Engineer: This site on cytochrome c from an Anaerolineales bacterium mixes nonpolar side chains with polar ones and exposed backbone, across helices and loops. How can an antibody Fv cover the nonpolar parts while satisfying the polar groups?
Target: MEALVIVDEVVTFDAWAAEQQALAAIQTPEGLGKQLATANGCTGCHSITSSPLPSAPTWFGLFGSQVELADGSVVTADEAFIKESILDPKAKEVKGYSPTIMPPYELSDEEIANITAFIASLK
Starting Fv: VH: QVQLQQSGAELVRPGTSVKISCKASGYSFAKSFMGWVKQRPGHGLEWIGDILPGYGVINYNEKFKGKATLTADTSSSTAYMQLSSLTSEDSAVYFCATRVKFGAYWGQGTTLTVSS VL: DIQMTQSSSSFSVSLGDRTTITCKASEDILGFLAWFQQKPGNAPRLLISGAVLLATGVPSRFSGSGSGKDYTLSITSLQTEDVATYYCQQQAQPPRTFGGGTKLEIK

A model of the two together, with the target as the first chain:
């Protein structure tokens, strides 16, 4: 009986500790951004690797890169560009991709900053 | 409360087509991918494809292109999978599934039996 | 396509023991991994999302870990209701492939 109680207490503590470590990992901007991307289904359209998908631009290497728009202009994929793309996907149409595929999202400035930090980490 | 209710079991002949439905409630159907999964007895789970109902994005596992056709009707919050040119290899349980926030939700499964 | 490999198709463990189930991706999936439990006749049940996040209502004896290509589901103090088949699924990109499954049995 004591051995079973001790094992149960160790098991419960280990699981609790693992959950606390997972929660701590989420607390970084990049970690929170990954969780937001998961919750909003972003990877259903956006690749996070160098292997592209036809539905949307890959996030791999996106941040800081030069993006050609449908009107022929070129912009830098900076934080302002990412924010605009999330809140109003039709504002700047990326060449070769339809903005009507991407839903507009209602995310706070903090949430957008976190997603942007995650996107920026994909190098 | 997220719920996915699938259409009932089907017994069909080879060479025909079948359309399985998945009616969704309790979340934003149009903005969440609805996935479809095949499970044959003694086999694991096979991902067939998914659809973003309000926005027309459809992804197929290459193995199921030409076999499965995914559609959705946002006005009724219902996703559909049509399986064509049925053979005994298509006999399986088929699930619809979606991710909402950090949860995953599955329909109850639709058993398809293709009997020669 | 990203291939998901569960190296053990089945194995037996004793009640009360710790066990681990492994899953390997053919490329980095950056923690976009879910673990599911399935009992015969039922739909799969989510255990872990995002490689490490315990789903609501799942006992705390379940935990997930890993990064890159290598992921682990851990079950401590194994109980009889844990007899099931366990699947990993990568959620980094379509096709959202499953591992082959690992059937867990009691000795």
């Amino acid at each position: 009986m004591e051995a079973l109680v001790i094992v149960d207490e160790v098991v419960t503590f280990d699981a609790w500790a693992a959950e606390q470590q997972a929660l701590a990992a989420i607390q970084t901007p990049e970690g929170l951004g990954k969780q937001l991307a998961t919750a909003n289904g972003c990877t259903g359209c956006h690749s996070i690797t160098s292997s592209p998908l036809p539905s949307a631009p890959t996030w791999f290497g996106l941040f800081g890169s030069q993006v050609e728009l449908a009107d022929g202009s070129v912009v830098t994929a900076d934080e302002a560009f990412i924010k605009e793309s999330i809140l109003d996907p039709k504002a700047k149409e990326v060449k070769g991709y339809s903005p009507t595929i991407m839903p507009p999202y209602e995310l706070s400035d903090e949430e957008i900053a976190n997603i942007t930090a995650f996107i920026a980490s994909l190098k | 409360q997220v719920q996915l209710q699938q259409s009932g079991a089907e017994l069909v002949r080879p060479g025909t087509s079948v359309k399985i439905s998945c009616k969704a409630s309790g979340y934003s159907f149009a903005k969440s991918f609805m996935g479809w999964v095949k499970q044959r007895p003694g086999h694991g789970l096979e991902w067939i494809g998914d659809i973003l109902p309000g926005y027309g994005v459809i992804n197929y596992n290459e193995k199921f292109k030409g076999k499965a056709t995914l559609t959705a009707d946002t006005s009724s919050s219902t996703a559909y999978m049509q399986l064509s040119s049925l053979t005994s290899e298509d006999s399986a349980v088929y699930f619809c599934a979606t991710r909402v926030k950090f949860g995953a939700y599955w329909g109850q499964g639709t058993t398809l039996t293709v009997s020669s | 396509d990203i291939q998901m490999t569960q190296s053990s198709s089945s194995f037996s463990v004793s009640l009360g023991d710790r066990t681990t189930i492994t899953c390997k991706a053919s490329e980095d999936i950056l923690g976009f991994l879910a673990w599911f439990q399935q009992k015969p006749g039922n739909a799969p049940r989510l255990l872990i999302s995002g490689a490490v996040l315990l789903a609501t209502g799942v006992p705390s004896r379940f935990s997930g870990s890993g990064s890159g290509k290598d992921y682990t589901l851990s079950i401590t103090s194994l109980q009889t209701e844990d007899v099931a088949t366990y699947y990993c699924q990568q959620q980094a990109q379509p096709p959202r492939t499953f591992g082959g499954g690992t059937k867990l049995e009691i000795k």

Analyst: The structures and binding changes here are computed, not measured. Numbering runs sequentially along each chain. Antibody residues are labelled HC (heavy chain) or LC (light chain); unlabelled ones are the target's.

Engineer: Taking that Fv as the current lead, what does LC Asp28 to Gly do in CDR-L1?

Analyst: It is predicted to be harmless. Neither residue has a steady hold on the target, though LC Ala92 loses touch with Ile48. The lead stays.

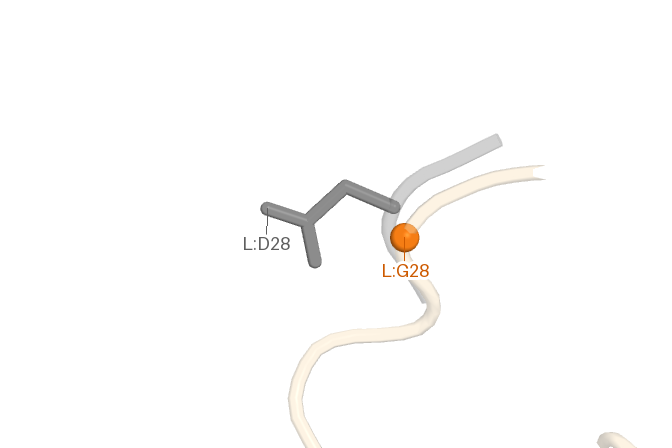
LC Asp28 to Gly, with no target residue close enough to draw; close-ups show old side chains gray, new ones orange and target residues blue. Only one of the repeated predictions is pictured each time, with dashes for its possible hydrogen bonds; the discussion ignores those that don't recur across predictions.

Engineer: What about HC Tyr55 to Arg in CDR-H2, with LC Leu30 to Lys in CDR-L1?

Analyst: That design is predicted to be very harmful, with no reliable binding arrangement. HC Tyr55 lies against Ile101, Met102 and Pro103, while LC Leu30 touches Ile48 and hydrogen-bonds through its backbone to Lys34. Both changes bring charge to nonpolar contacts, so either could be responsible.

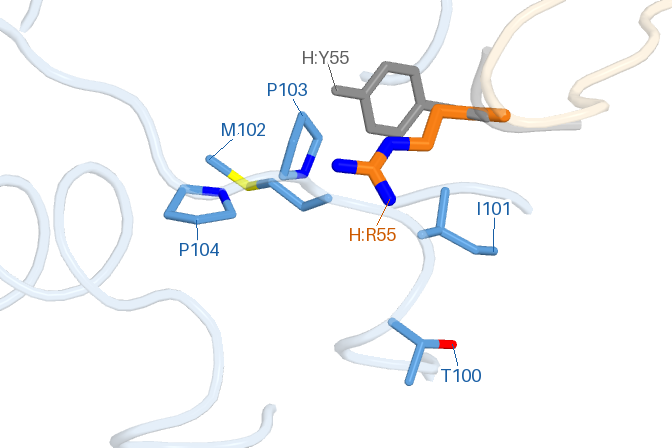
HC Tyr55 to Arg, beside target residues Thr100 through Pro104.

Engineer: And HC Leu52 to Val in CDR-H2, with LC Gly31 to Asn in CDR-L1?

Analyst: The prediction is again very harmful, and the complex becomes uncertain. HC Leu52 rests on Pro103, which a shorter valine might not reach. LC Gly31 only grazes Lys34. This design cannot separate the two effects.

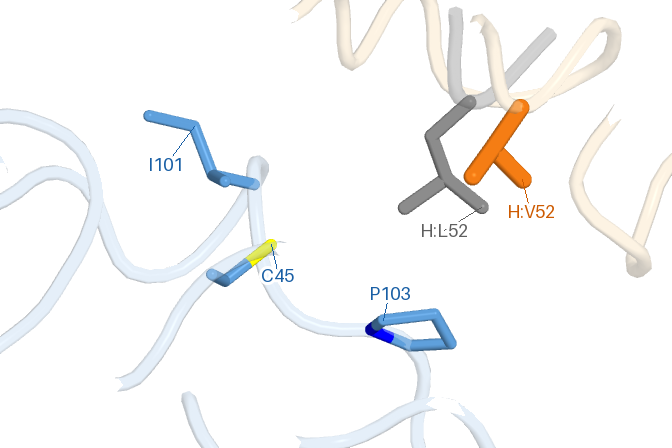
HC Leu52 to Val, laid onto the earlier pose, near Cys45, Ile101 and Pro103.

Engineer: How does LC Gln93 to Arg fare in CDR-L3?

Analyst: It is predicted to be helpful and becomes the current lead. Glutamine hydrogen-bonds to Thr49. Arginine instead bonds to Ser47, Ser51 and the backbone of Ser51 and Pro52, and lies along Ser51 and Leu53. Its length and multiple donors probably suit this oxygen-rich loop.

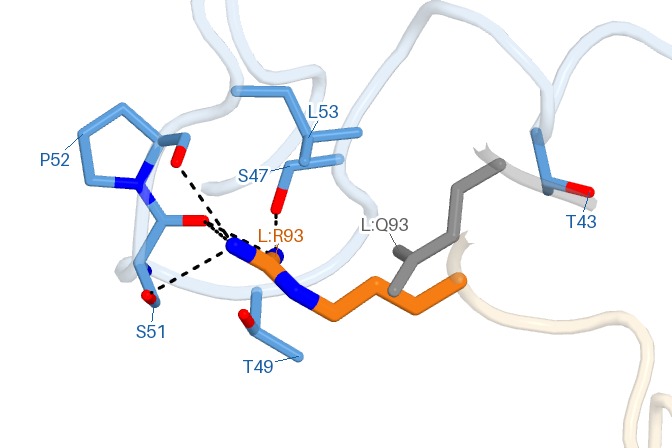
LC Gln93 to Arg, with Ser47, Thr49, Ser51, Pro52 and Leu53.

Engineer: Take HC Phe33 to Trp in CDR-H1, with HC Phe102 to Leu in CDR-H3.

Analyst: The pair is predicted to be helpful, and both changes enter the current lead. Tryptophan keeps phenylalanine's contacts with Gly44 and Cys45, and reaches Gly41 with a hydrogen bond to its backbone, which a phenyl ring cannot provide. HC Leu102 meets Thr38 and Ala39 rather than Gln35 and Ala39. Either change could carry the gain.

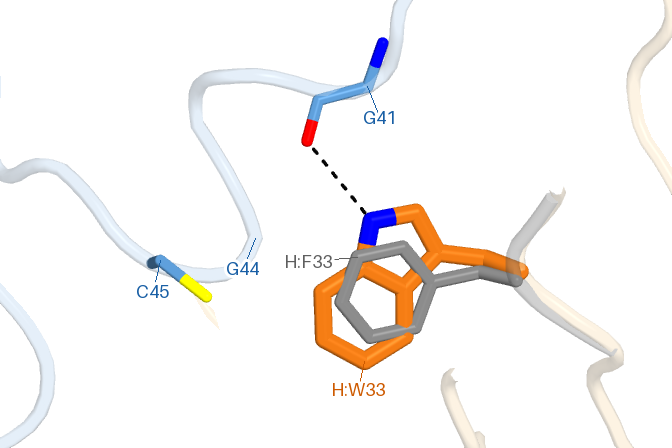
HC Phe33 to Trp, the old binder laid onto the new pose, with Gly41, Gly44 and Cys45.

Engineer: What happens with HC Val57 to Ile in CDR-H2 and HC Leu102 to Tyr?

Analyst: This is predicted to be severely harmful, leaving no trustworthy pose. HC Val57 sits against Cys45 and Ile101, and HC Leu102 against Thr38 and Ala39. Both replacements are larger, so crowding is plausible at either spot.

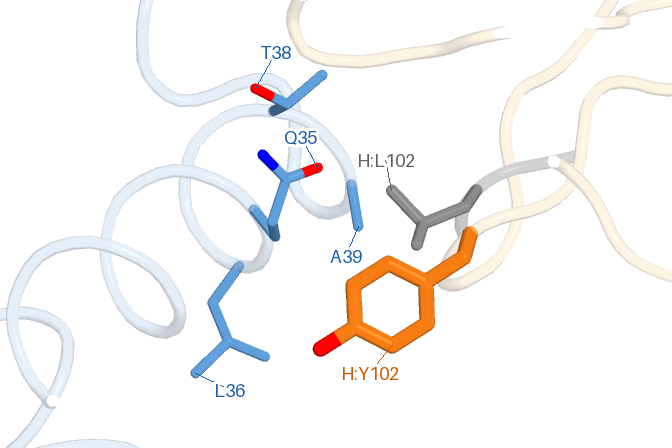
HC Leu102 to Tyr, near Gln35, Leu36, Thr38 and Ala39.

Engineer: Suppose the only change is HC Tyr55 to Phe.

Analyst: Harmless, by the prediction, so the lead keeps tyrosine. Both rings cover Ile101 through Pro104, suggesting that the hydroxyl adds little.

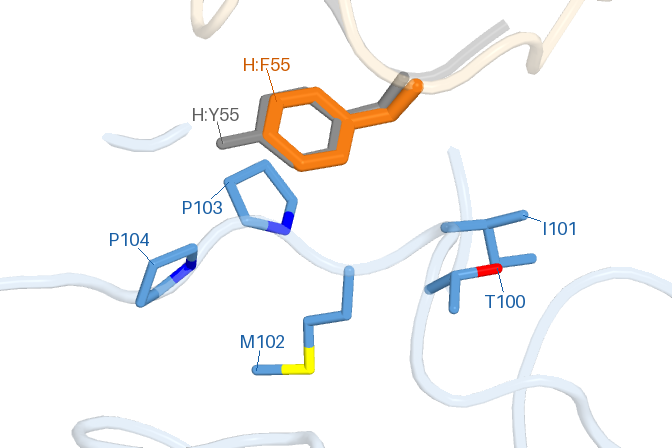
HC Tyr55 to Phe, beside Thr100 through Pro104.

Engineer: What of HC Trp33 to Gly together with LC Gly31 to Asp?

Analyst: The combination is predicted to be very harmful, and no dependable complex emerges. Glycine removes the ring that covers Gly41, Gly44 and Cys45, along with its hydrogen bond. That seems the likelier cause, but the new acid near Lys34 may contribute.

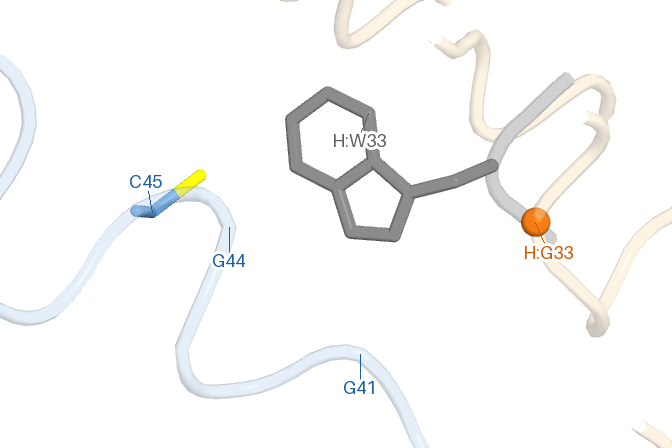
HC Trp33 to Gly, with Gly41, Gly44 and Cys45.

Engineer: And HC Tyr55 to Leu?

Analyst: Leucine is predicted to be harmful. Of the stretch from Ile101 to Pro104, it touches only Pro103. HC Leu52 and HC Lys31 also lose Pro103, and the lysine's bond to the Pro104 backbone disappears. Since phenylalanine is tolerated, this surface apparently needs a broad ring, beyond simple hydrophobicity.

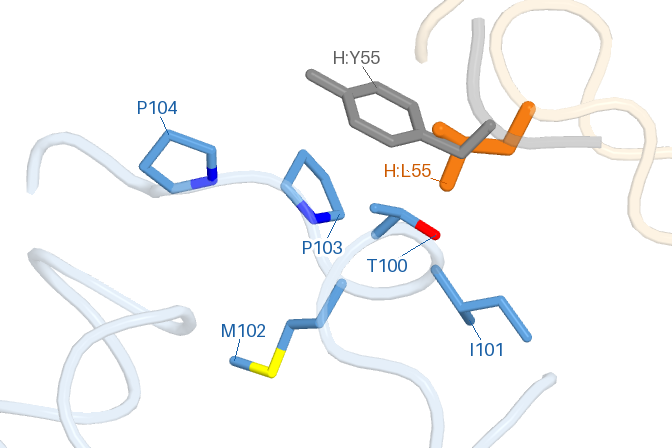
HC Tyr55 to Leu, beside Thr100 through Pro104.

Engineer: How about LC Val52 to Leu in CDR-L2, with LC Gln91 to Tyr in CDR-L3?

Analyst: Together they are predicted to be helpful, and the current lead takes both. LC Leu52 spans Ala22 and Ile26, where valine reaches only Ile26. LC Tyr91 retains the backbone bond to Thr43, and its side chain both leans on Thr38 and hydrogen-bonds to it. LC Gly31 gains a backbone bond to Lys34. Fuller coverage of the helices may explain the gain, though neither change is isolated.

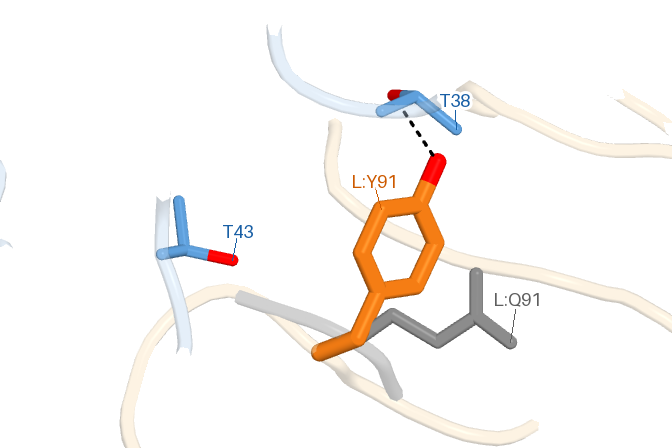
LC Gln91 to Tyr, with Thr38 and Thr43.

Engineer: What follows from LC Gly50 to Ala and LC Leu52 to Ser, both in CDR-L2?

Analyst: They are predicted to be harmless, and the lead stands. Serine keeps Ala22 but loses Ile26, while alanine firms up a faint contact with Lys34. Elsewhere, LC Gly31 loses its bond, HC Arg99 meets Thr38, and Glu19 gains a salt bridge with LC Arg18 and a hydrogen bond with LC Ser63. Gains and losses may cancel.

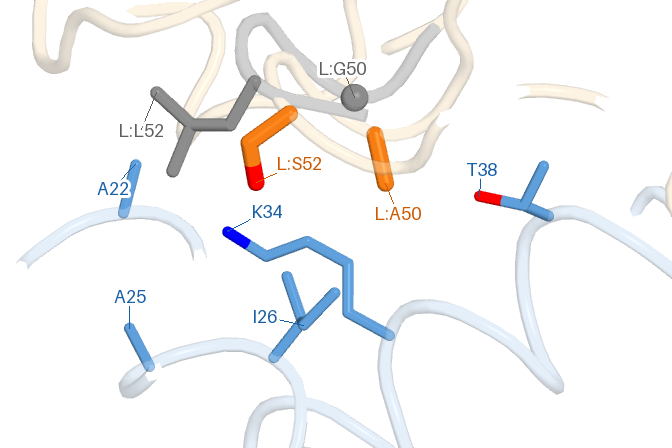
LC Leu52 to Ser and LC Gly50 to Ala, near Ala22, Ile26 and Lys34.

Engineer: And LC Gly31 to Asn by itself?

Analyst: That is predicted to be harmless too, and glycine stays. The backbone bond to Lys34 fades to a light touch, while LC Pro94 regains Gly44. This points toward HC Leu52 to Val as the trouble in their earlier pairing, although the lead has since changed.

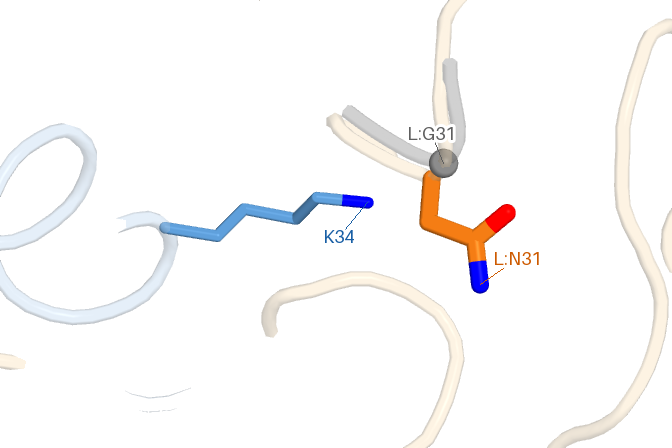
LC Gly31 to Asn, beside Lys34.

Engineer: Consider LC Leu30 to Phe with LC Leu52 to Asp.

Analyst: The predicted effect is very harmful. Phenylalanine keeps Ile48 and adds Phe60 and Leu122, but the backbone bond to Lys34 goes. Aspartate leaves Ala22 and scarcely reaches Ile26. New hydrogen bonds form elsewhere, yet HC Lys31 loses Pro103 and Pro104, and LC Arg93 loses Ser47. The ring may displace the binder, or charge may suit the nonpolar helix patch poorly.

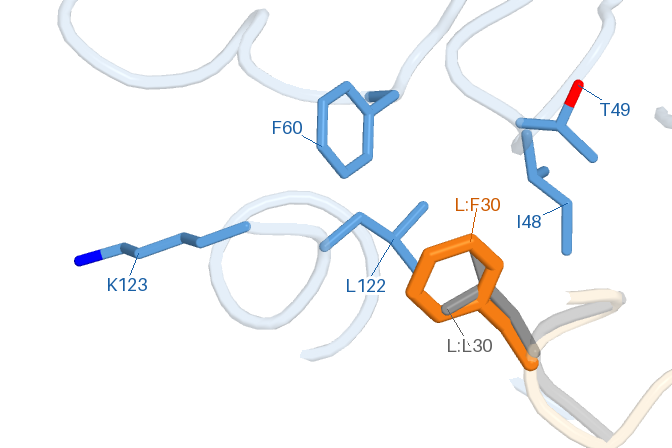
LC Leu30 to Phe, the old binder laid onto the new pose, near Ile48, Phe60 and Leu122.

Engineer: What if HC Leu102 to Phe and LC Arg93 to Gln restore two starting residues?

Analyst: That is predicted to be harmful. Glutamine only brushes Thr49 and Ser51, giving up arginine's hydrogen bonds, consistent with arginine's earlier benefit on its own. Phenylalanine keeps Gln35 and Ala39 but misses Thr38, which may add to the cost.

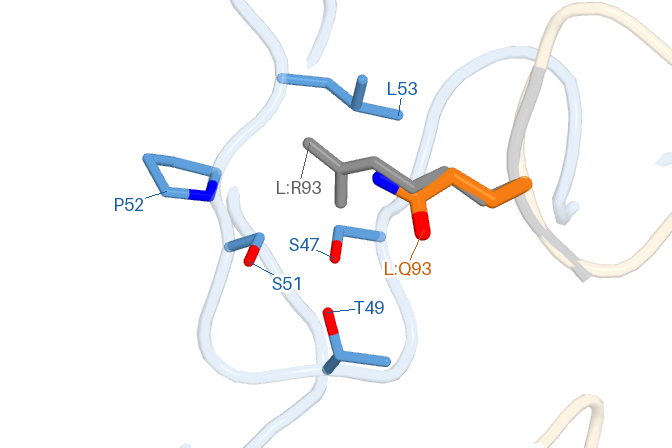
LC Arg93 to Gln, with Ser47, Thr49, Ser51, Pro52 and Leu53.

Engineer: How do HC Val57 to Ser and LC Tyr91 to Phe compare with the current lead?

Analyst: The prediction rates them harmless, so the lead is unchanged. Serine loosens the contact with Cys45. Phenylalanine cannot hydrogen-bond to Thr38 but still rests against it, keeping the backbone bond to Thr43. The hydroxyl therefore looks dispensable.

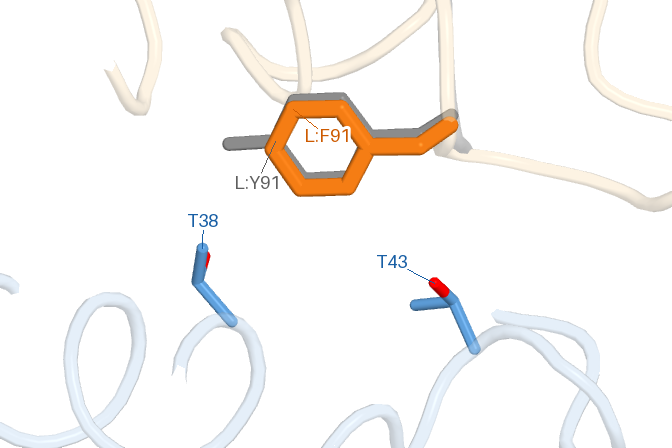
LC Tyr91 to Phe, with Thr38 and Thr43.

Engineer: And HC Leu102 to Tyr with LC Tyr91 to Leu?

Analyst: This design is predicted to be harmful. Both positions lose Thr38, although HC Tyr102 keeps Gln35 and Ala39, and LC Leu91 keeps the backbone bond to Thr43. Uncovering Thr38 is a plausible cause, but the blame cannot be divided.

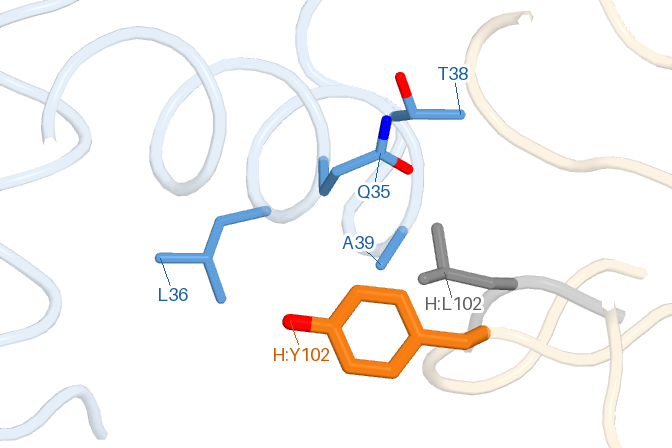
HC Leu102 to Tyr, near Gln35, Leu36, Thr38 and Ala39.

Engineer: Which design comes out best overall?

Analyst: The one combining HC Trp33, HC Leu102, LC Leu52, LC Tyr91 and LC Arg93. It has a confidently modelled interface and is predicted to bind far better than the starting Fv.
Final Fv: VH: QVQLQQSGAELVRPGTSVKISCKASGYSFAKSWMGWVKQRPGHGLEWIGDILPGYGVINYNEKFKGKATLTADTSSSTAYMQLSSLTSEDSAVYFCATRVKLGAYWGQGTTLTVSS VL: DIQMTQSSSSFSVSLGDRTTITCKASEDILGFLAWFQQKPGNAPRLLISGALLLATGVPSRFSGSGSGKDYTLSITSLQTEDVATYYCQQYARPPRTFGGGTKLEIK

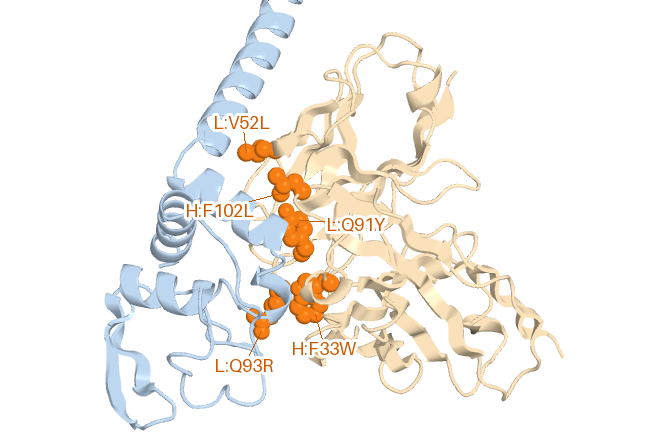
The final complex, target pale blue and binder pale orange, with side chains that differ from the start as orange spheres.

Engineer: So what does this target want from a binder?

Analyst: The predictions most clearly favor arginine at LC 93, bonding to the loop from Ser47 to Pro52, and an aromatic ring at HC 55 over Ile101 to Pro103. With evidence only from paired changes, they also favor tryptophan at HC 33 against Gly41, Gly44 and Cys45, plus an aromatic at LC 91 and leucine at HC 102 around Thr38. Leucines at HC 52, LC 30 and LC 52 cover Pro103, Ile48 and Ile26 respectively. LC 28 and LC 31 appear more forgiving.

They argue against leucine at HC 55 and, less certainly, against shrinking HC 33 or HC 52, putting rings at HC 102 or LC 30, and placing charges on nonpolar patches.